The target is ribonuclease VapC from Halobacteria.

Target sequence: MTFLDTSAIIQYLRGDDSVRAYIEGREPWLTSTMCVFEVINGRLGSGDTDIVGVRQDFAGVQALDLNESVAIEAARLQDELIDDGDRLATADLLIAATARSTGDELVVADGDFETDALEAVMQVTNLRT

Starting minibinder sequence: MSKLEIAERIMEKYLETAEDPSELEEEIAEKLERVIEIGKEKVERGEDLVLADFLLNEAILGFGELLNARSESDLEFARRAAERLLSQ

Predicted structure:
Amino acid sequence: MTFLDTSAIIQYLRGDDSVRAYIEGREPWLTSTMCVFEVINGRLGSGDTDIVGVRQDFAGVQALDLNESVAIEAARLQDELIDDGDRLATADLLIAATARSTGDELVVADGDFETDALEAVMQVTNLRT
Amino acid sequence: MSKLEIAERIMEKYLETAEDPSELEEEIAEKLERVIEIGKEKVERGEDLVLADFLLNEAILGFGELLNARSESDLEFARRAAERLLSQ
Repeated sequence: MTFLDTSAIIQYLRGDDSVRAYIEGREPWLTSTMCVFEVINGRLGSGDTDIVGVRQDFAGVQALDLNESVAIEAARLQDELIDDGDRLATADLLIAATARSTGDELVVADGDFETDALEAVMQVTNLRT
Repeated sequence: MSKLEIAERIMEKYLETAEDPSELEEEIAEKLERVIEIGKEKVERGEDLVLADFLLNEAILGFGELLNARSESDLEFARRAAERLLSQ
């Protein structure tokens, strides 16, 4: 079971061989509803976009809601990061907290992601490092 | 994979890793198991699928909170959340 951030889902949809090779066999695939919005957001522009159609392109990825438990876990996570001298932006923080709530590996595919900071407090794999 | 299968996997993960759970932890786990059974029943009947998805999502995160709880106040928060789900 693996938790995919926005970047991992985007690269999967683009047919990136390394992302596909890594996550295939590590089912089920989870994400945050925040990541669902971010993936869809990258395809907006017409006012007539088939929003549900875009969601269906990654229907195999199950989305977890941003609830109060996740918000509290995000606060715990940021407190730990601040103690280490780090800080995540709110969107990345909430996504990471959702992944940590399940106890599963967070998979990202983004060379600008702050992987080193997060590795101290949770399991994370960046397929671009 | 369905959200029901995910909920069942995280429940199994909790049950396999819990060592000497307190009465409160057992209460929370039992409530979340009931939430999963309610969601499962709805999925199997093809009824109330929006509610079933909500309940299964909350059970997944509830077992996650139980796995990561660090204090009595964390457990009391989780207990109240589970109780609210069963009043749905």

Every complex described here is a computed model, and every binding outcome is a prediction rather than a measurement.

Consider p.Met1Ala with p.Leu61Pro in the binder. Relative to the starting design, which is the first baseline, predicted affinity is lowered. In the baseline, binder Met1 rests on target Pro28 and makes a backbone hydrogen bond to target Gln62, while Leu61, in binder helix 3, lies against target Val70. The variant cannot be placed reliably on the target. Proline plausibly both removes a hydrophobic contact and distorts the helix, although its effect cannot be separated from that of the alanine. Neither substitution is kept.

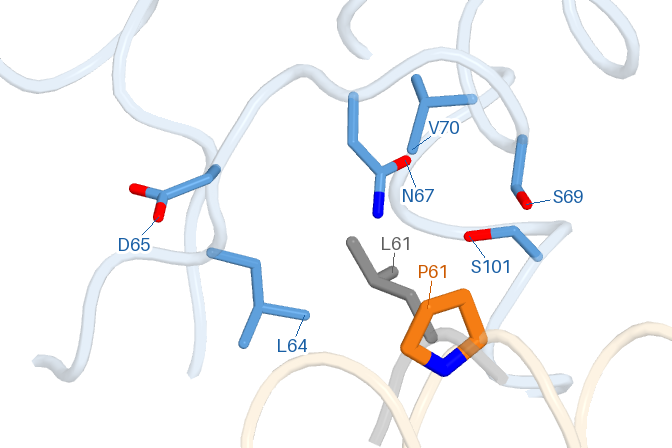
The p.Leu61Pro site near target Leu64, Ser69 and Val70, with the old side chain in gray, the new one in orange and target residues in blue. Throughout, dashed lines are the polar contacts of just the one model drawn; some don't hold up in repeat predictions, and the text doesn't count them.

The pairing of p.Lys13Leu and p.Asn57Ile is predicted to give a far worse binder. Both original side chains hydrogen-bond to the target's backbone: Lys13, in binder helix 1, at Gly103, and Asn57, in helix 3, at Asp65. Hydrocarbon side chains cannot make such bonds, which may explain why no dependable binding arrangement emerges. The baseline stands.

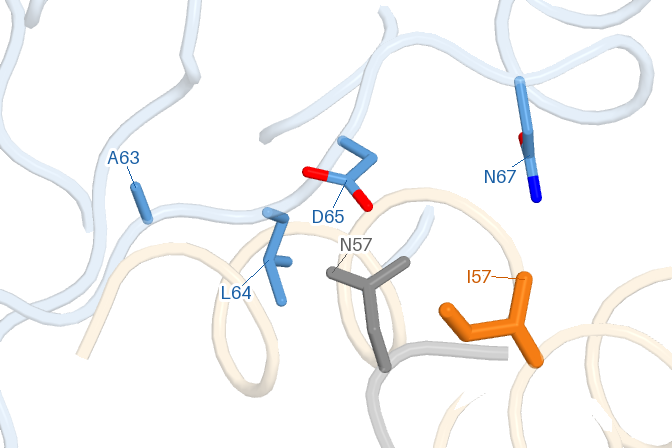
The p.Asn57Ile substitution, laid onto the earlier design's pose, beside target Leu64, Asp65 and Asn67.

The combination of p.Asn57Asp and p.Glu58Tyr is strongly unfavorable for predicted binding. These neighbors in binder helix 3 normally engage one target loop, Asn57 at Asp65 and Glu58 through a hydrogen bond to Asn67. Aspartate has the shape of asparagine but lacks its hydrogen-bond donor, and it would bring negative charge toward target Asp65. Tyrosine adds a bulky ring next door. Either could be responsible, and the variant's position on the target is uncertain. Both are set aside.

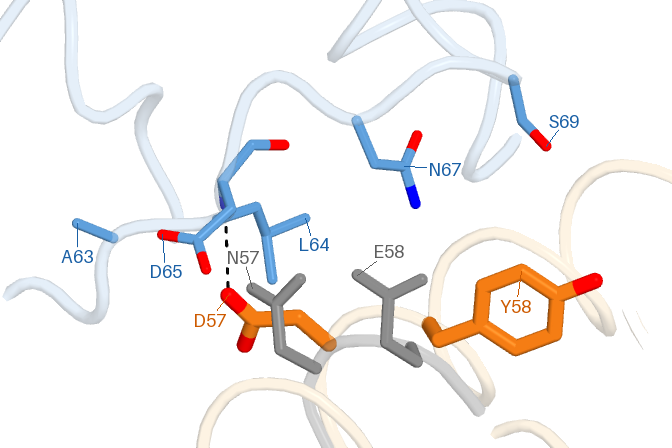
The p.Asn57Asp and p.Glu58Tyr substitutions with target Asp65, Asn67 and Ser69.

With p.Ser2Gly and p.Leu67Lys introduced, the computed affinity rises sharply. Neither original residue has a stable contact with the target. Now Gly2, at the start of binder helix 1, grazes target Gln62, and Lys67, in helix 3, just reaches target Arg100 and Gly103. Elsewhere, binder Asn68 gains a hydrogen bond and packing with target Glu73, while binder Met1 releases target Pro28 and Gln62. Such light contacts at the substituted sites hardly explain so large a gain. A small adjustment in how the binder sits may contribute, as may added positive charge facing an acidic protein. This design becomes the baseline.

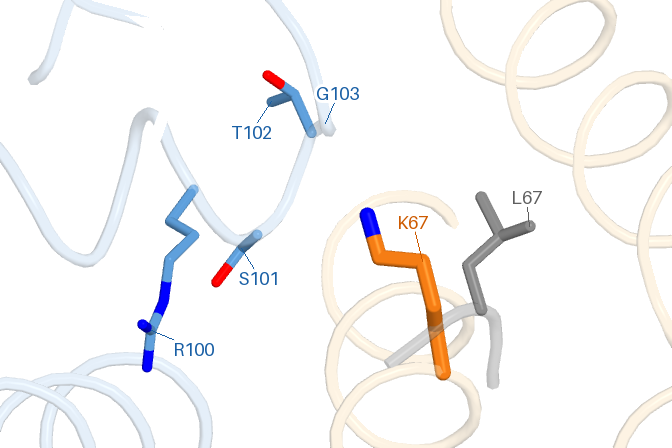
The p.Leu67Lys substitution beside the target segment from Arg100 to Gly103.

All told, the p.Leu61Glu variant is expected to bind far more weakly than the baseline. This single substitution isolates the binder leucine that covers target Val70, and the model no longer settles on a clear complex. The likely reason is that a carboxylate is costly to strip of water and finds no compensation against valine. Together with the earlier proline design, this suggests a need for a nonpolar residue that suits a helix. Leu61 stays.

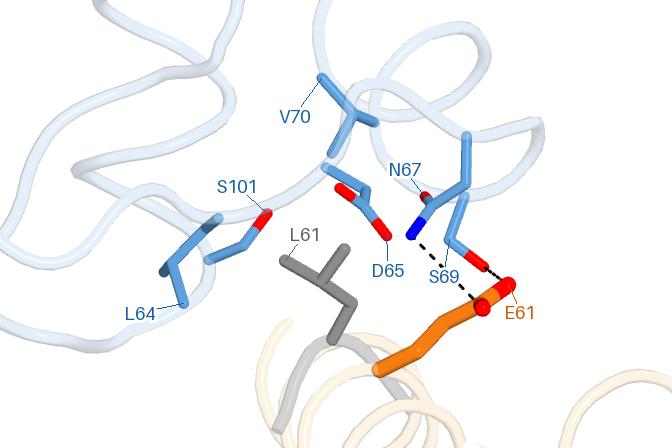
The p.Leu61Glu substitution among target Leu64, Asp65 and Val70.

With p.Asn57Ile and p.Ile60Thr in place, the binder is predicted to fall far short of the baseline. Isoleucine at binder position 57 again removes the amide that bonds to the backbone of target Asp65. One helical turn away, binder Ile60 lies on target Leu64, and threonine would offer that residue a smaller, more polar surface. No reliable placement is found, so the cost may come from either site or both. The pair is dropped.

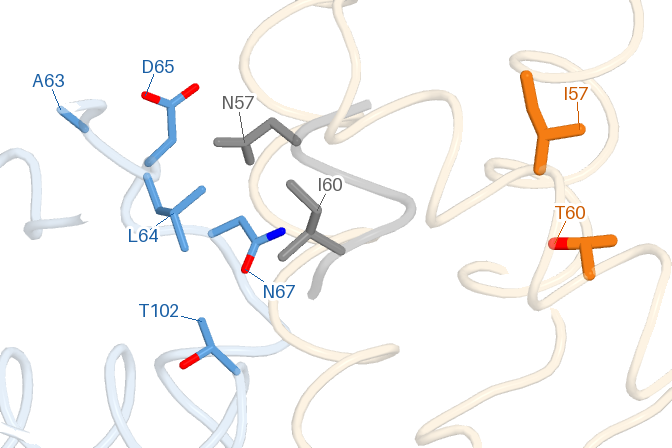
The p.Asn57Ile and p.Ile60Thr substitutions, laid onto the earlier design's pose, with target Leu64, Asp65 and Thr102.

Consider p.Arg9Ala with p.Arg70Glu. Relative to the baseline, modeled affinity is greatly lowered. In binder helix 1, Arg9 leans on target Pro28, a contact alanine does not maintain. Arg70, in a binder loop, lies against target Arg76 despite their like charges and forms a salt bridge with target Glu80. Glutamate turns that bridge into an encounter between two acids. The binder also loses the contact of Ile10 with target Thr102, the bond from Lys13 to target Gly103 and the packing of Asn68 on target Glu73, although its Met1 returns to target Pro28. Charge repulsion is a plausible contributor, but it is not tested alone. The baseline is unchanged.

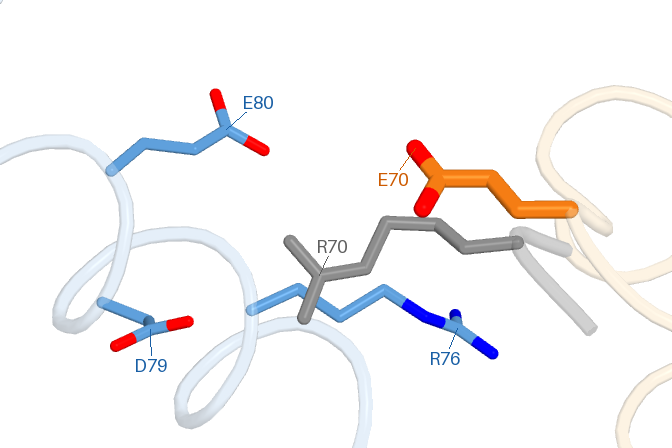
The p.Arg70Glu substitution facing target Arg76, Asp79 and Glu80.

For p.Lys13Ser with p.Gly64Ser, the prediction is a much worse binder. In the baseline, binder Lys13 bonds to the backbone of target Gly103 and forms a salt bridge with target Asp104. Serine has neither its reach nor its charge. Gly64, in binder helix 3, brushes target Ser101, where even a small side chain might cause crowding. These remain inferences, since the variant yields no trustworthy complex, and neither substitution is retained.

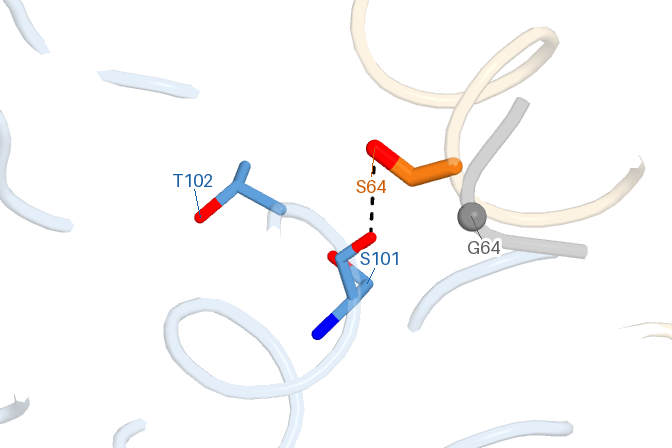
The p.Gly64Ser substitution opposite target Ser101 and Thr102.

Together, p.Arg9Ile and p.Val50Ala are favorable for predicted binding. Binder Ile9 rests on target Pro28 as the arginine did, and its compact hydrocarbon may fit the proline ring better. Position 50, in binder helix 3, has no lasting target contact before or after, though an indirect effect cannot be excluded. Binder Lys13 loses its bond to the backbone of target Gly103, so that bond appears dispensable. Both substitutions enter the baseline.

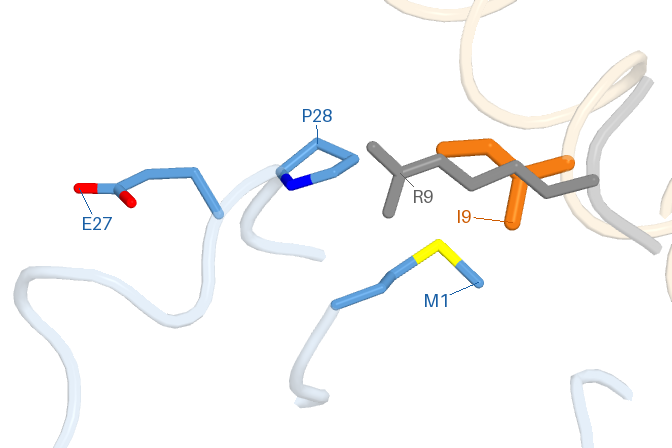
The p.Arg9Ile substitution near target Met1, Glu27 and Pro28.

With p.Asn57Leu introduced, predicted affinity falls steeply. In this baseline, binder Asn57 nestles against target Leu64 and Asp65 and hydrogen-bonds to the backbone of the latter. Leucine is similar in size but entirely nonpolar, and with it the binder has no well-defined position. Because nothing else changes, the loss belongs to this site, probably because a polar backbone group is left without a partner. Asn57 is kept.

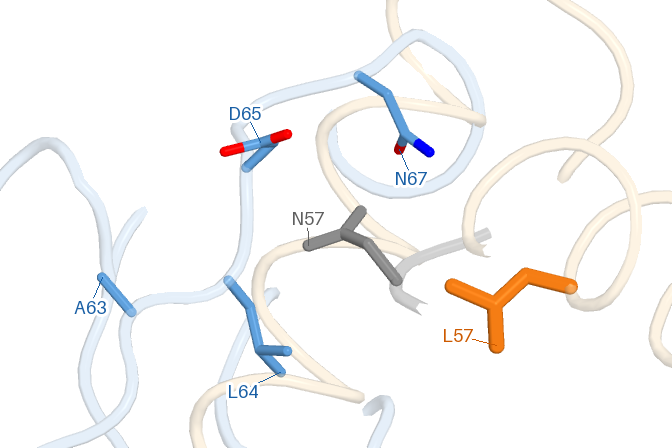
The p.Asn57Leu substitution, laid onto the earlier design's pose, with target Ala63, Leu64 and Asp65.

All told, the p.Glu58Gln variant is predicted to bind more weakly. Binder residue 58 hydrogen-bonds to target Asn67 in both designs, so the contacts do not explain the difference. A charged carboxylate may simply accept a stronger bond than a neutral amide does. Glu58 remains in the baseline.

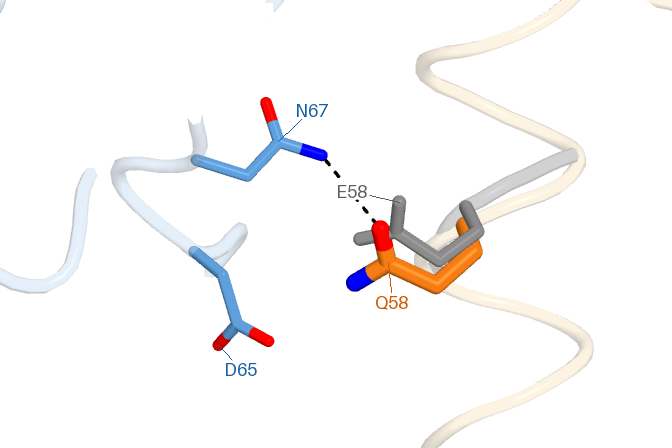
The p.Glu58Gln substitution beside target Asp65 and Asn67.

With p.Ile9Lys and p.Lys13Arg in place, the binder roughly matches the baseline in computed affinity. Binder Lys9 lies against target Met1 as well as Pro28, presumably using its methylene chain as a nonpolar surface. Binder Arg13 preserves the salt bridge to target Asp104 and adds a hydrogen bond to the backbone of target Thr102, while binder Arg70 ceases to rest on target Arg76. The substitutions may each be neutral or may offset one another, and they are not carried forward.

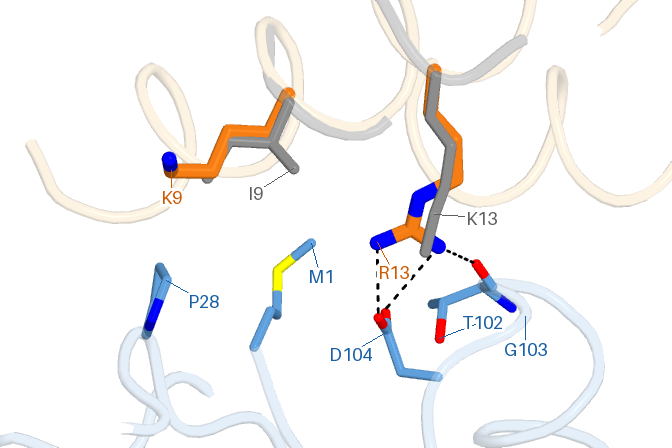
The p.Ile9Lys and p.Lys13Arg substitutions with target Met1, Pro28, Thr102 and Asp104.

Consider p.Ile9Glu. Relative to the baseline, expected affinity is lowered. The glutamate touches target Met1 but gives up target Pro28, and binder Arg70 again loses its packing against target Arg76. Arginine, isoleucine and lysine at binder position 9 all reach the proline, whereas alanine and glutamate do not, which suggests that covering the ring matters. Negative charge near target Glu27 could add a penalty. Ile9 stays.

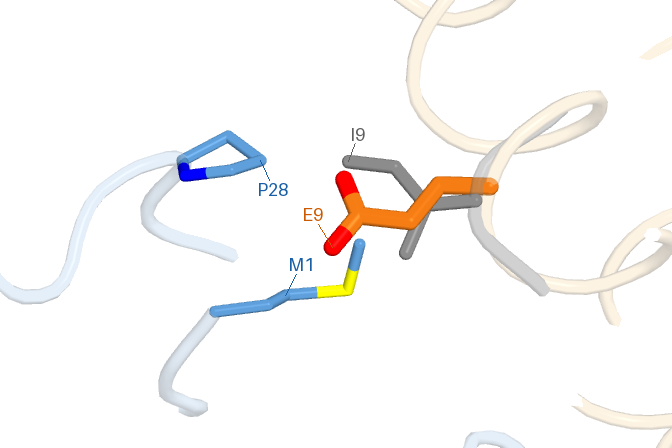
The p.Ile9Glu substitution beside target Met1 and Pro28.

For p.Glu65Phe, the prediction is a better binder. In the baseline, Glu65 of binder helix 3 hydrogen-bonds to target Ser69. Phenylalanine exchanges that bond for packing against Ser69 and Ile72 on the target helix. A surface hydrogen bond competes with water and often contributes little, so covering the isoleucine with an aromatic ring is probably the better trade. Removing an acid from the vicinity of target Glu73 may also help. This design becomes the baseline.

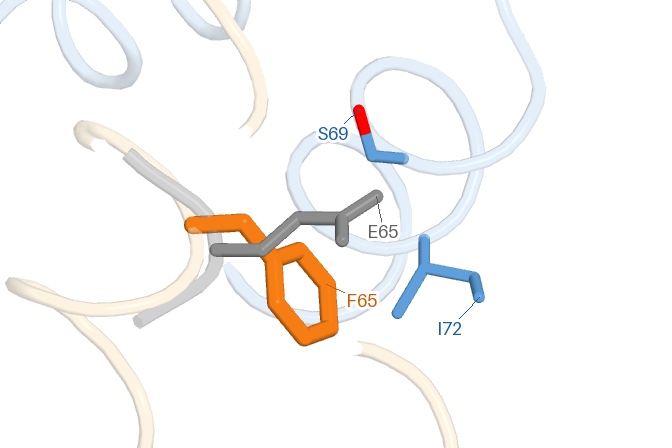
The p.Glu65Phe substitution with target Ser69 and Ile72.

The combination of p.Ile10Ser and p.Asn57Ile is unfavorable for modeled binding. Ile10, in binder helix 1, spans target Met1 and Thr102, whereas serine only skims the methionine. Binder Ile57 still lies against target Asp65 but lacks the hydrogen bond to its backbone. Also lost are the bond from binder Lys3 to the backbone of target Ala63, the contact of binder Glu5 with target Pro28, and the bond from binder Asn68 to target Glu73. The decline is milder than in earlier designs carrying Ile57, perhaps because the rest of this interface compensates, although the partner substitutions differ too. Neither change is adopted.

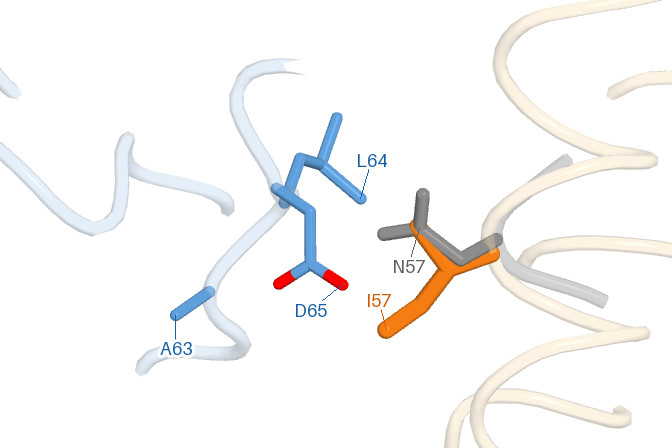
The p.Asn57Ile substitution alongside target Ala63, Leu64 and Asp65.

With p.Gly2His and p.Ile6Leu introduced, predicted affinity falls by a wide margin. Ile6, in binder helix 1, fits among target Met1, Pro28, Leu30 and Gln62, but leucine keeps only Leu30. Binder His2, like the glycine, merely grazes target Gln62. Binder Met1 regains its contacts with target Pro28 and Gln62, while binder Glu5 leaves the proline. The pattern suggests that side-chain branching matters at position 6, though the histidine may share responsibility by rearranging the binder's N-terminus. The baseline is retained.

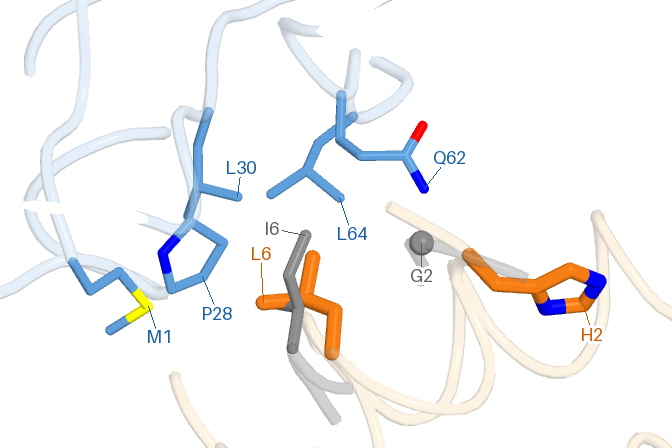
The p.Ile6Leu and p.Gly2His substitutions with target Met1, Pro28, Leu30 and Gln62.

The best design of the series carries p.Ser2Gly, p.Arg9Ile, p.Val50Ala, p.Glu65Phe and p.Leu67Lys. Its interface is modeled with confidence, and it is predicted to bind far better than the starting design.

Final sequence: MGKLEIAEIIMEKYLETAEDPSELEEEIAEKLERVIEIGKEKVERGEDLALADFLLNEAILGFGFLKNARSESDLEFARRAAERLLSQ

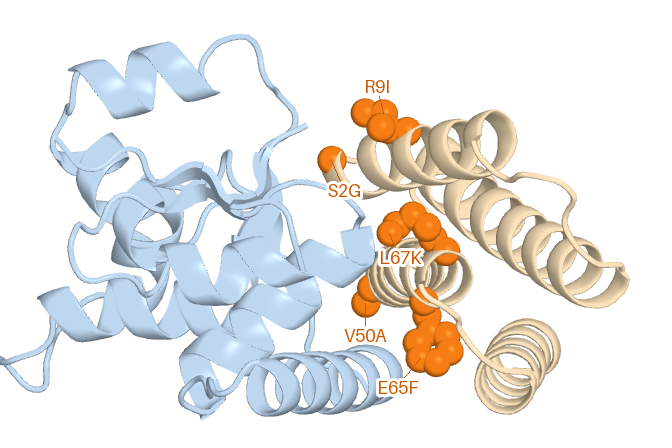
The whole final complex, with the target in pale blue, the binder in pale orange and the side chains that differ from the start as orange spheres.

Against this target, the predictions favor nonpolar contacts from binder helices 1 and 3, bordered by specific polar ones. In helix 1, they favor isoleucines at positions 6, 9 and 10, covering target Met1, Pro28, Leu30 and Thr102, and a long basic residue at position 13 for target Asp104. In helix 3, they favor Ile60 on target Leu64, Leu61 on target Val70 and Phe65 on target Ser69 and Ile72, with the amide of Asn57 bonded to the backbone of target Asp65 and the carboxylate of Glu58 to target Asn67. At the edge, the best design pairs binder Asn68 with target Glu73 and binder Arg70 with target Glu80. Binder Gly2, Ala50 and Lys67 are supported only as members of paired substitutions.

The clearest changes to avoid in the binder, each predicted to weaken binding on its own, are leucine at position 57, glutamate at 9 or 61, and glutamine at 58. Paired substitutions also argue, less directly, against proline at 61, an acid at 70, a side chain at 64, small polar residues at 10, 13 or 60, and even the seemingly conservative exchange of isoleucine for leucine at 6.